# Designing a Minibinder for a Rifampin ADP-Ribosyltransferase Domain

The target is a bacterial protein, the rifampin ADP-ribosyltransferase domain-containing protein.

Target sequence: MVPQIPKPFEVYQAGVFLHGTRADLSVGDLLVPGRLSNYDRDRVMNHVYVTETLDAAVWGAEMAAGDGRCRILVVEPQGHVEDDPNVTDKKMPGNPTRSYRTKEPVRIVGEITDWVGHTEEQLQSMRAGLADLRRRGLDVIYD

Starting minibinder, the first baseline: QKFDLSEDFSEFIQMSFEDQIEVVFKILRKRAGIDITREEFSERFEDYAKENGGYNFFSLFKLLLKILKENQ

Co-folded model of the target and the binder:
């Protein structure tokens, strides 16, 4: 079997949640709700996100800050998870990212090693897009 | 409050889709000053997604960049 570039919406394996990162984490470690910047009460920053798709996890690892190698961790939420809470006036059915959020810690229980990253063209396009936001001063959001 | 996409892009990519849309909408309305409604954005994205690989983060992010370019 030859690994392939991840496809959007493709569930990796039923009942398996993933998290992409470059962080030096080990099985048994906990991911806790984020405390990024000054967002101590922001609903978005008070959650840990997990995904059912390899595509989202691989993007997450590839676009993570730092110089660690890309890692796709298998994770287990320690409490309640919720799917996408808004179907935005029913224009977008379901949960197209297959990502979920929780206010509880998420435990690392394994790692995927037989995955293929996105193409150099895809990566370059994504990084160019982020660089464009930086040039416009739009990479920082204040409330 | 501050959300720094250049430091937190990995988290942004792995958010639920609704939360990703909220971030994109804040960028367009609050940071770029582009007067677009949620209805207008949703219609644009529905059309864009049909031709650009479906509903996913990549198409959402490309649409954001396209709208910004149209309004510079």
């Amino acid at each position: 079997m030859v690994p392939q570039i991840p496809k959007p919406f493709e569930v990796y394996q039923a009942g398996v949640f993933l998290h992409g990162t470059r962080a030096d984490l080990s099985v048994g470690d906990l991911l806790v709700p984020g405390r990024l910047s000054n967002y101590d009460r922001d609903r978005v920053m008070n959650h840990v996100y997990v995904t059912e798709t390899l595509d989202a996890a691989v993007w997450g690892a590839e676009m993570a800050a730092g110089d660690g190698r890309c890692r796709i961790l298998v994770v287990e939420p320690q409490g309640h998870v919720e799917d996408d809470p808004n179907v935005t006036d029913k224009k977008m059915p379901g949960n197209p990212t297959r990502s979920y959020r929780t206010k509880e810690p998420v435990r690392i229980v394994g790692e995927i090693t037989d995955w293929v990253g996105h193409t150099e063209e895809q990566l370059q396009s994504m990084r160019a897009g982020l660089a464009d936001l930086r040039r416009r001063g739009l990479d920082v959001i204040y409330d | 409050q501050k959300f720094d996409l250049s430091e937190d892009f990995s988290e942004f990519i792995q958010m639920s889709f609704e939360d990703q849309i909220e971030v994109v909408f804040k960028i367009l309305r609050k940071r770029a000053g582009i007067d677009i409604t949620r209805e207008e954005f949703s219609e644009r994205f529905e059309d864009y997604a049909k031709e650009n690989g479906g509903y996913n983060f990549f198409s959402l992010f490309k649409l954001l960049l396209k709208i910004l370019k149209e309004n510079q």

Every structure and every outcome described here is computed; no binding has been measured in an assay.

## The first strand and the start of helix 2

Problem: What happens with D4->R/E18->L? In the baseline, strand residue D4 packs on the target's V140 and sits near D139, a like charge. E18, on helix 2, packs on the target's D84, P85 and N86, and is also close to a like charge, at D84.

Solution: The design is predicted to weaken binding, and the baseline stays. R4 forms a salt bridge with the target's D139 but now has a like charge nearby in R134. L18 packs on R43, D84 and N86. A likely reason is that a greasy leucine suits such a polar, charged patch poorly, though the two mutations can't be separated.

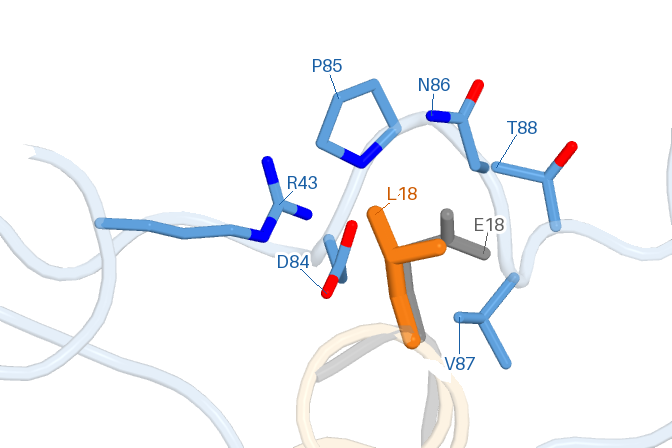
Close-up of E18->L, with the old side chain in gray, the new one in orange and target residues including R43, D84 and N86 in blue. Throughout, dashed lines are the polar contacts of just the one model drawn; the description keeps to bonds found in a majority of the models.

Problem: What if the same helix position turns polar but uncharged, in Q1->S/E18->N? Q1 begins the binder's strand, pairing backbone to backbone with the target's D143 and packing on it. E18 still faces D84.

Solution: Predicted affinity is higher, and this design becomes the baseline. S1 keeps the backbone pairing with D143 but loses the packing. N18 touches only D84. Removing a negative charge from beside the target's aspartate probably helps, although the share of each mutation is unknown.

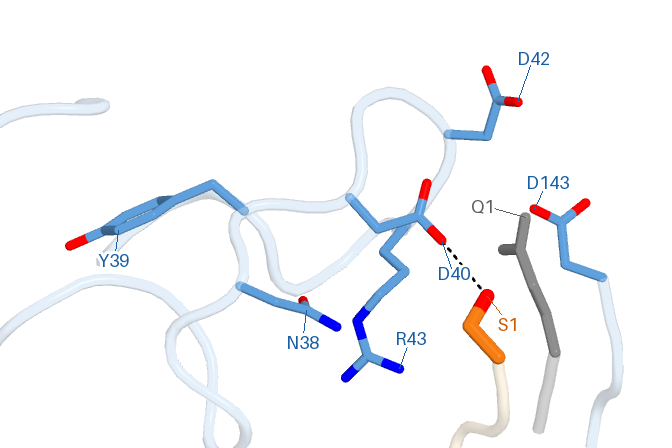
Close-up of Q1->S near the target's N38, Y39 and D143.

Problem: Does it matter if the charge returns, in L5->N/N18->D? L5, in the loop after the strand, packs on the target's D139 and pairs with its backbone. N18 packs on D84.

Solution: The design ranks lower in the predictions, so the baseline is unchanged. D18 gains a salt bridge with the target's K90, while N5 moves to Y39 and loses D139. The whole pose shifts, and the neighboring F3 loses its backbone pairing with I141. Swapping a greasy side chain for a polar one at L5 may contribute, but the shift blurs any single cause.

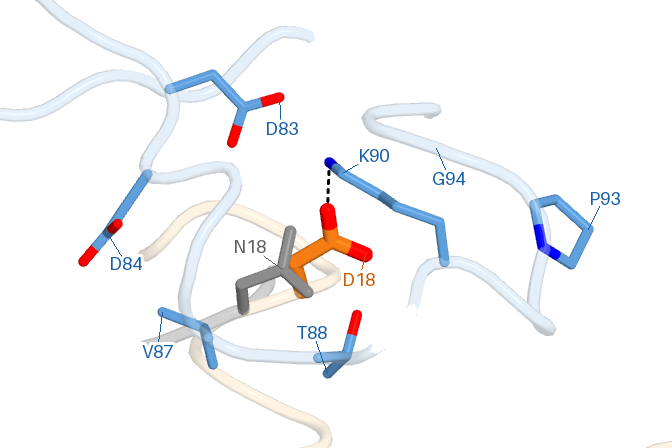
Close-up of N18->D near the target's D84, V87 and K90.

## Helix 4 against the target's helices

Problem: How does helix 4 take K62->H/L65->Y? K62 hydrogen-bonds to the target's S125. L65 packs on G129, D132 and L133.

Solution: Predicted affinity falls sharply, and the baseline stays. H62 hardly reaches S125, and Y65 keeps only D132, giving up G129 and L133. Tyrosine is larger and more polar than leucine, which may suit this greasy contact less well. The loss can't be assigned to one mutation.

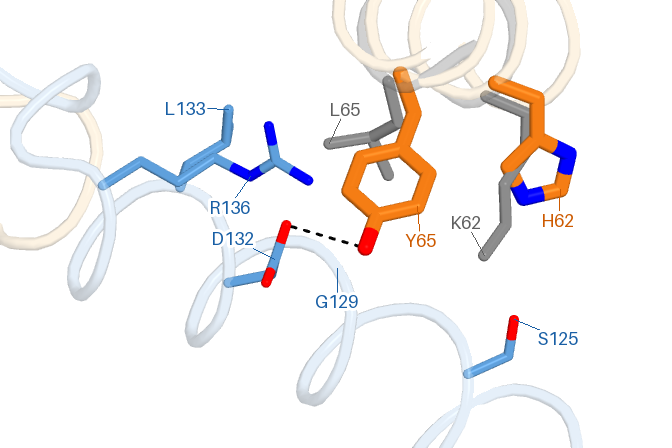
Close-up of L65->Y and K62->H near the target's S125, G129, D132 and L133.

## The strand again, and the loop before helix 2

Problem: What does D4->N/S16->P change? D4 still packs on the target's V140 with D139 close by. S16, in the loop between helices 1 and 2, makes only faint contact with the target.

Solution: This design is predicted to strengthen binding and becomes the baseline. P16 packs on the target's Y49, D83, S99, Y100 and R101. N4 makes only slight contact with D139 and V140, but no longer brings a negative charge to D139, a plausible source of relief. Elsewhere, D8 gains a salt bridge with R43, while D19 loses its contacts with Y49. The mutations were made together, so neither earns the credit alone.

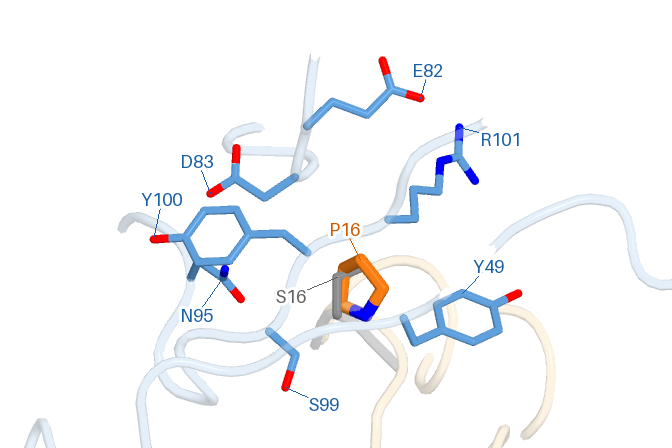
Close-up of S16->P near the target's Y49, D83, S99, Y100 and R101.

## Helix 1 over W59

Problem: Can a large side chain in the middle of helix 1 shrink, as in I13->A? I13 packs on the target's W59 and M63.

Solution: The mutation is expected to help, and it joins the baseline. A13 still packs on W59 but gives up M63, so its own contacts don't explain the gain. One possible reading is that a smaller side chain eases crowding; F57, on helix 4, now packs on W59 too.

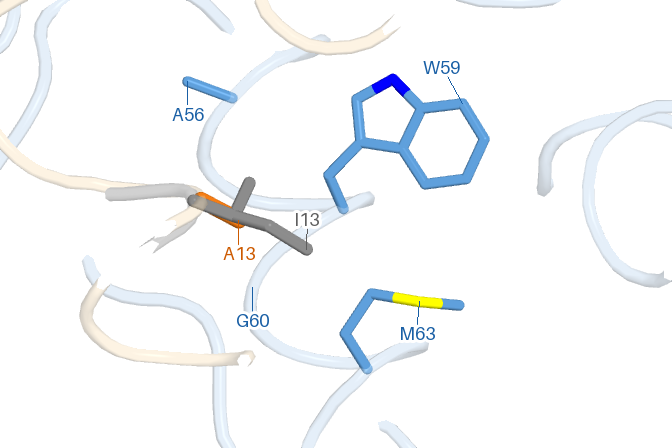
Close-up of I13->A near the target's A56, W59, G60 and M63.

## The loop around D139

Problem: Is a greasy side chain welcome in this loop, as in S6->V? S6 packs on the target's R134 and hydrogen-bonds to D139.

Solution: Predicted affinity decreases, and the baseline remains. V6 packs on L130, R134 and D139, so it touches more of the target than serine did. Yet valine's side chain can't hydrogen-bond, and losing that bond to D139 is the likely cost.

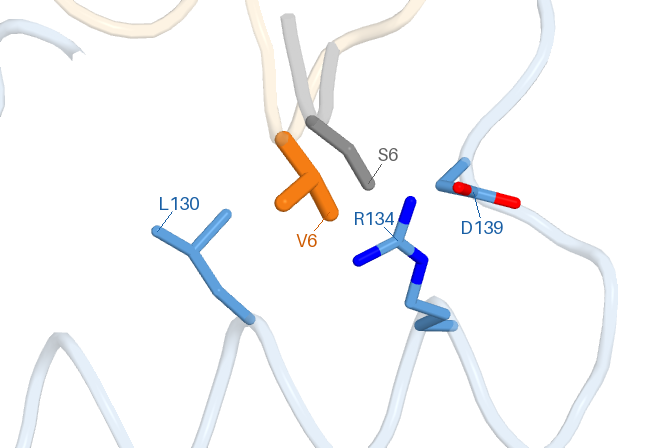
Close-up of S6->V near the target's L130, R134 and D139.

Problem: Would an aromatic ring fit next door, in L5->Y/F41->Q? L5 packs on the target's L130 and D139 and pairs with D139 through its backbone. F41, on helix 3, has no steady target contact.

Solution: The design is predicted to weaken binding by a wide margin, leaving the baseline in place. Y5 keeps the backbone pairing and D139, but trades L130 for L138. S6 loses its hydrogen bond to D139. The bulkier, more polar tyrosine may disturb the loop, though F41->Q could also contribute.

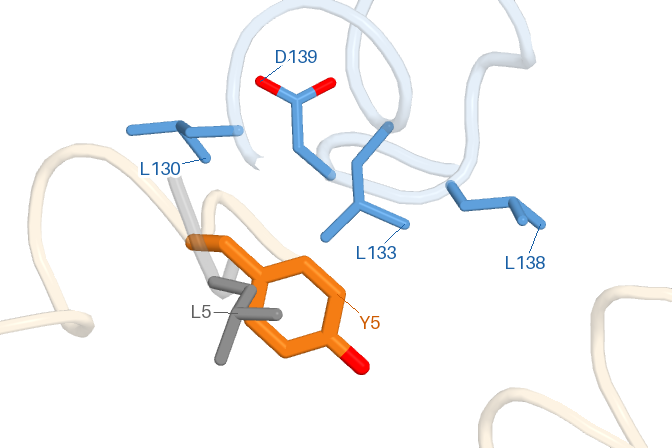
Close-up of L5->Y near the target's L130, L133, L138 and D139.

## Helix 2 between D84 and P96

Problem: Is a longer acid useful in E7->K/D19->E? E7, on helix 1, makes only faint contact with the target's R43. D19, on helix 2, sits near D84, a like charge.

Solution: Predicted affinity is about level, and the baseline is kept. E19 reaches Y49 with packing and a hydrogen bond, and forms a salt bridge with R101. K7 has no steady contact, and L5 loses L130. The new contacts look favorable, so they don't explain the absence of a gain.

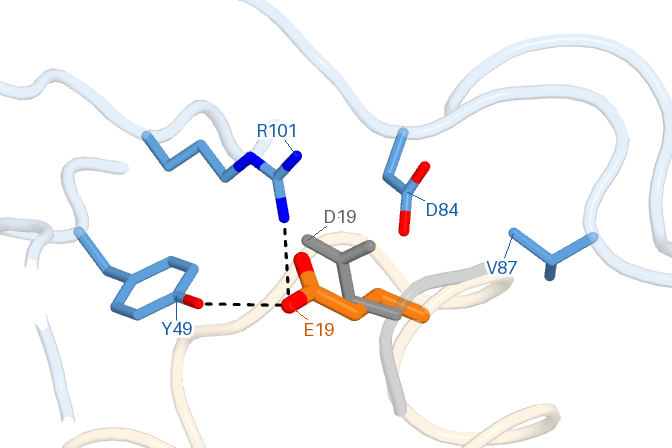
Close-up of D19->E near the target's Y49, D84 and R101.

Problem: What remains if the loop loses its side chain, in L5->G/F17->M? L5 packs on the target's L130 and D139, and F17, on helix 2, packs on P96.

Solution: The design ranks about even with the baseline, which stays. M17 still packs on P96. G5 now makes a backbone hydrogen bond to R134 in place of leucine's contacts. Nearby, K2 gains a salt bridge with D67 but leaves V140 and Y142, and S1 loses its pairing with D143. These gains and losses may offset one another.

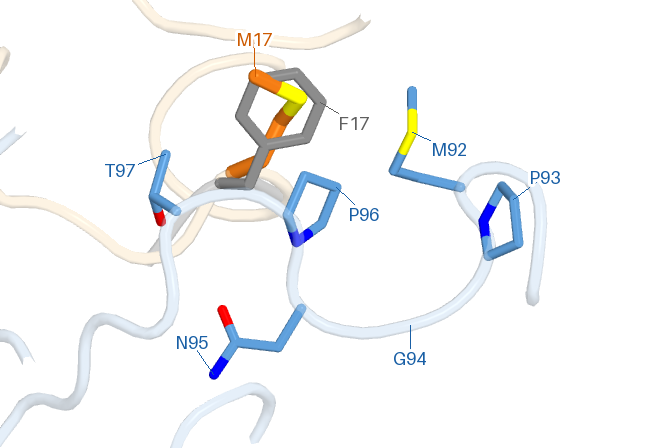
Close-up of F17->M, made alongside L5->G, near the target's M92, P93 and P96.

## Helices 1 and 4 around W59 and M126

Problem: Is there room for a long side chain in A13->M/F45->Y? A13 packs on the target's W59, while F45, on helix 3, has no steady contact.

Solution: Predicted affinity is far lower, and the baseline holds. M13 packs on W59, M63 and M126, and Y45 packs on M92. Meanwhile F58 loses Q122 and S125, and K62 loses its hydrogen bond to S125. Methionine's bulk may push helix 4 out of place, but the second mutation leaves this unproven.

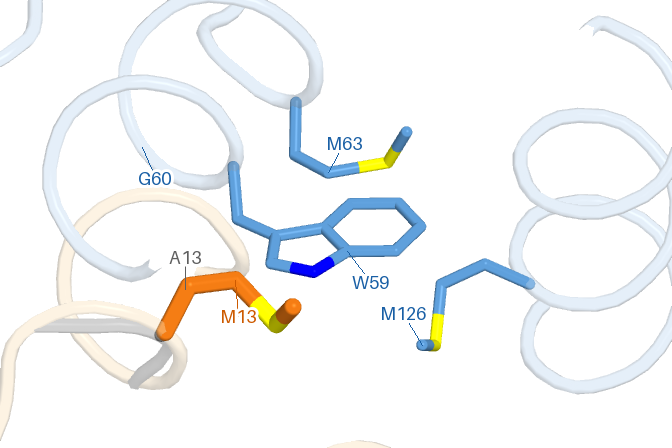
Close-up of A13->M near the target's W59, G60, M63 and M126.

Problem: How does helix 4 respond to F57->W/L65->P? F57 packs on the target's W59 and M126, and L65 on G129 and L133.

Solution: The design is expected to hurt binding badly, so it isn't carried forward. W57 keeps both of its partners. P65 has no steady target contact, and F58 loses W59 and Q122. Proline tends to break helices, which is a likely reason, although the pair was tested only together.

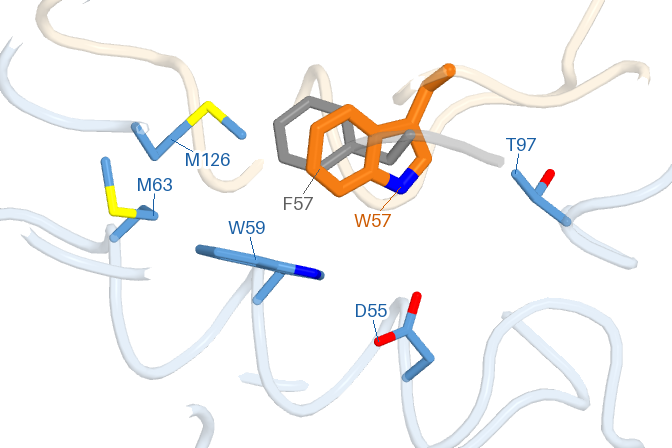
Close-up of F57->W near the target's W59, M63 and M126.

## Helix 2 from I141 to G94

Problem: Can an idle residue be put to work with K30->Q? K30, on helix 2, has no steady target contact.

Solution: Predicted affinity barely moves, and the baseline stays. Q30 packs on the target's I141 and Y142, and its side chain hydrogen-bonds to the backbone of Y142. Giving up lysine's charge may offset these contacts, but the contacts alone don't settle it.

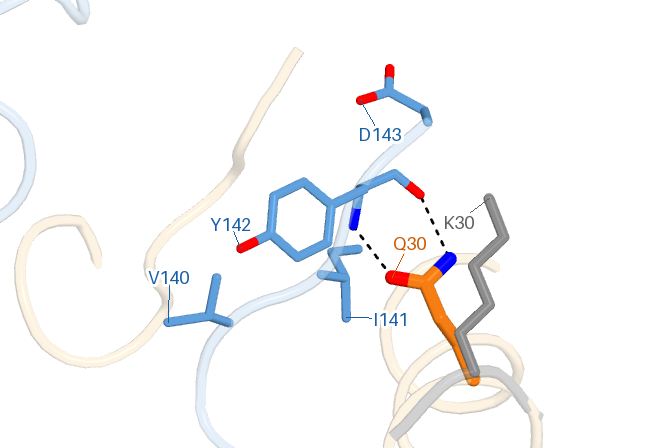
Close-up of K30->Q near the target's V140, I141, Y142 and D143.

Problem: What do two neighboring changes do in N18->T/D19->Y? N18 packs on the target's V87, and D19 lies near the like charge of D84.

Solution: The design is predicted to bind about as well as the baseline, which is retained. T18 packs on M92, and its side chain hydrogen-bonds to the backbone of G94. Y19 makes only weak contact with D84, N86 and D143. E11 loses Y49 and K26 loses I141, which may cancel the benefit.

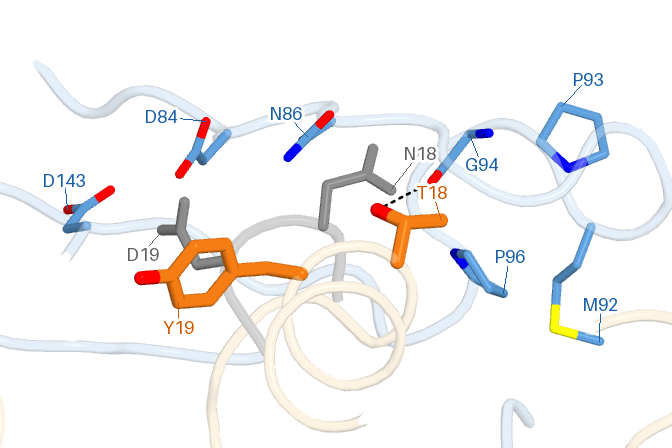
Close-up of N18->T and D19->Y near the target's D84, N86, M92 and G94.

## The loop by M92 and the far side of helix 4

Problem: Does the loop before helix 4 need its aromatic residue, or will Y55->P do? Y55 has no steady target contact.

Solution: No real change in affinity is predicted, and the baseline stands. P55 packs on the target's M92, while K62 loses its hydrogen bond to S125. One modest gain against one modest loss would fit the result.

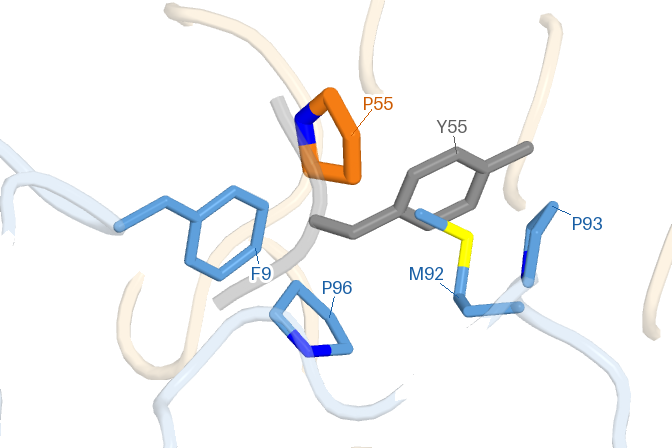
Close-up of Y55->P near the target's M92, P93 and P96.

Problem: Does a bigger greasy side chain reach further in L64->F? L64 makes only marginal contact with the target's L133.

Solution: The mutation ranks level with the baseline, which is kept. F64 packs on L133, and S6 gains a hydrogen bond to R134. Both side chains are nonpolar, so the chemistry here changes little.

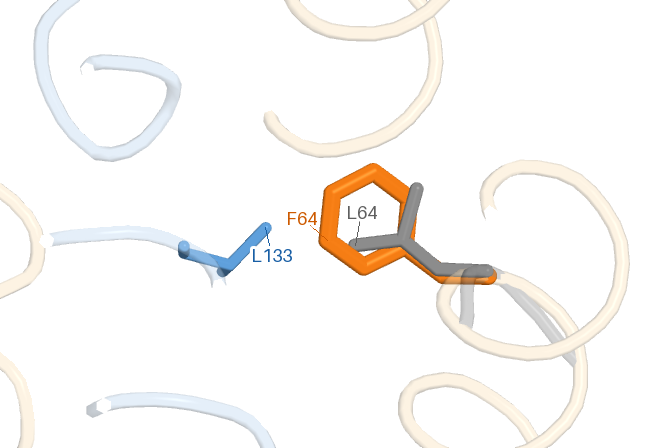
Close-up of L64->F near the target's L133.

## Helices 2 and 3 at the rim

Problem: What does F17->M do on its own? F17 packs on the target's P96.

Solution: Predicted affinity is essentially the same, and the baseline remains. M17 packs on both P93 and P96. One nonpolar side chain replaces another, which probably explains why so little changes.

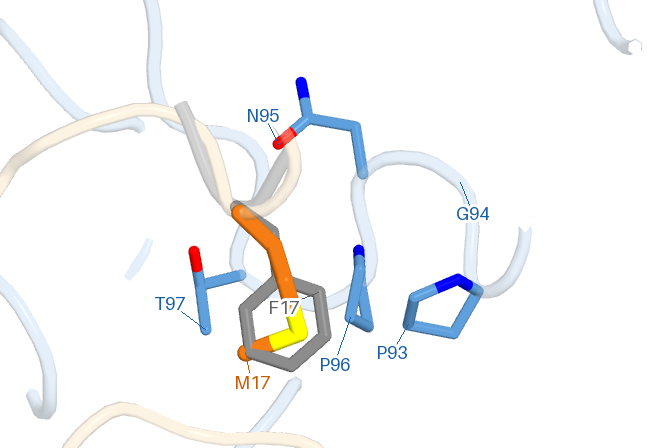
Close-up of F17->M as a single mutation near the target's P93, N95 and P96.

Problem: Can both helices be adjusted at once with A32->V/S42->G? A32 makes slight contact with the target's L138, and S42 makes slight contact with K91.

Solution: The design is expected neither to help nor to hurt, so the baseline doesn't change. V32 packs firmly on L138, and G42 stays at the edge of K91. L5 loses L130, L65 loses L133, and K62 loses its bond to S125, which may balance valine's gain.

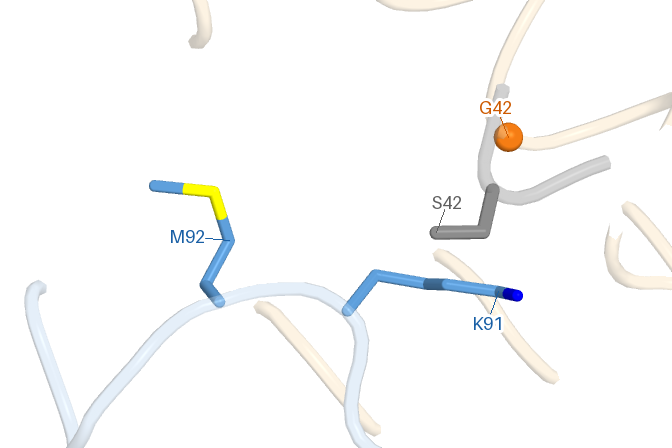
Close-up of S42->G near the target's K91 and M92.

## The best design

The best design overall is the baseline that emerged from I13->A. It carries Q1->S, D4->N, I13->A, S16->P and E18->N, and is predicted to bind far better than the starting design.

Final sequence: SKFNLSEDFSEFAQMPFNDQIEVVFKILRKRAGIDITREEFSERFEDYAKENGGYNFFSLFKLLLKILKENQ

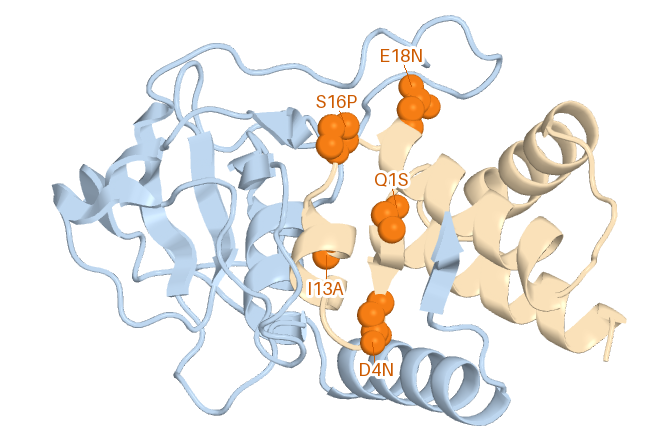
The whole final complex, with the target in pale blue, the binder in pale orange and the side chains that differ from the start as orange spheres.

## What this target wants from a binder

The predictions favor a first strand that pairs with the target's D143 and I141 through its backbone. Near the target's D139 and D84, they favor neutral polar side chains over acids: asparagine at positions 4 and 18 came in with both paired gains. The designs with arginine at 4 and leucine or aspartate at 18 ranked lower, but always alongside another mutation.

Position 6 wants a small side chain that can hydrogen-bond to D139; valine, tested alone, is predicted to be worse. Position 5 is less clear. Leucine is a sound choice, and the designs with asparagine or tyrosine there lost ground, yet glycine came out level.

Over W59, position 13 favors alanine. Its gain over isoleucine was seen in isolation, while methionine belonged to a much weaker pair. On helix 4, the nonpolar F57, F58, F61 and L65 cover W59, M126, G129 and L133. Keeping leucine at 65 looks prudent, since the designs with tyrosine or proline there fell sharply, each with a second mutation. Proline is better placed in the loop at 16, where it packs around Y49 and S99 and was part of a predicted gain.

Positions 17, 30, 55 and 64 tolerate the single changes tried, and 19 and 32 tolerate theirs within pairs. Several of those changes added contacts without adding predicted affinity. The thing to avoid, then, is judging a mutation by its new contacts alone: what it costs its neighbors may matter just as much.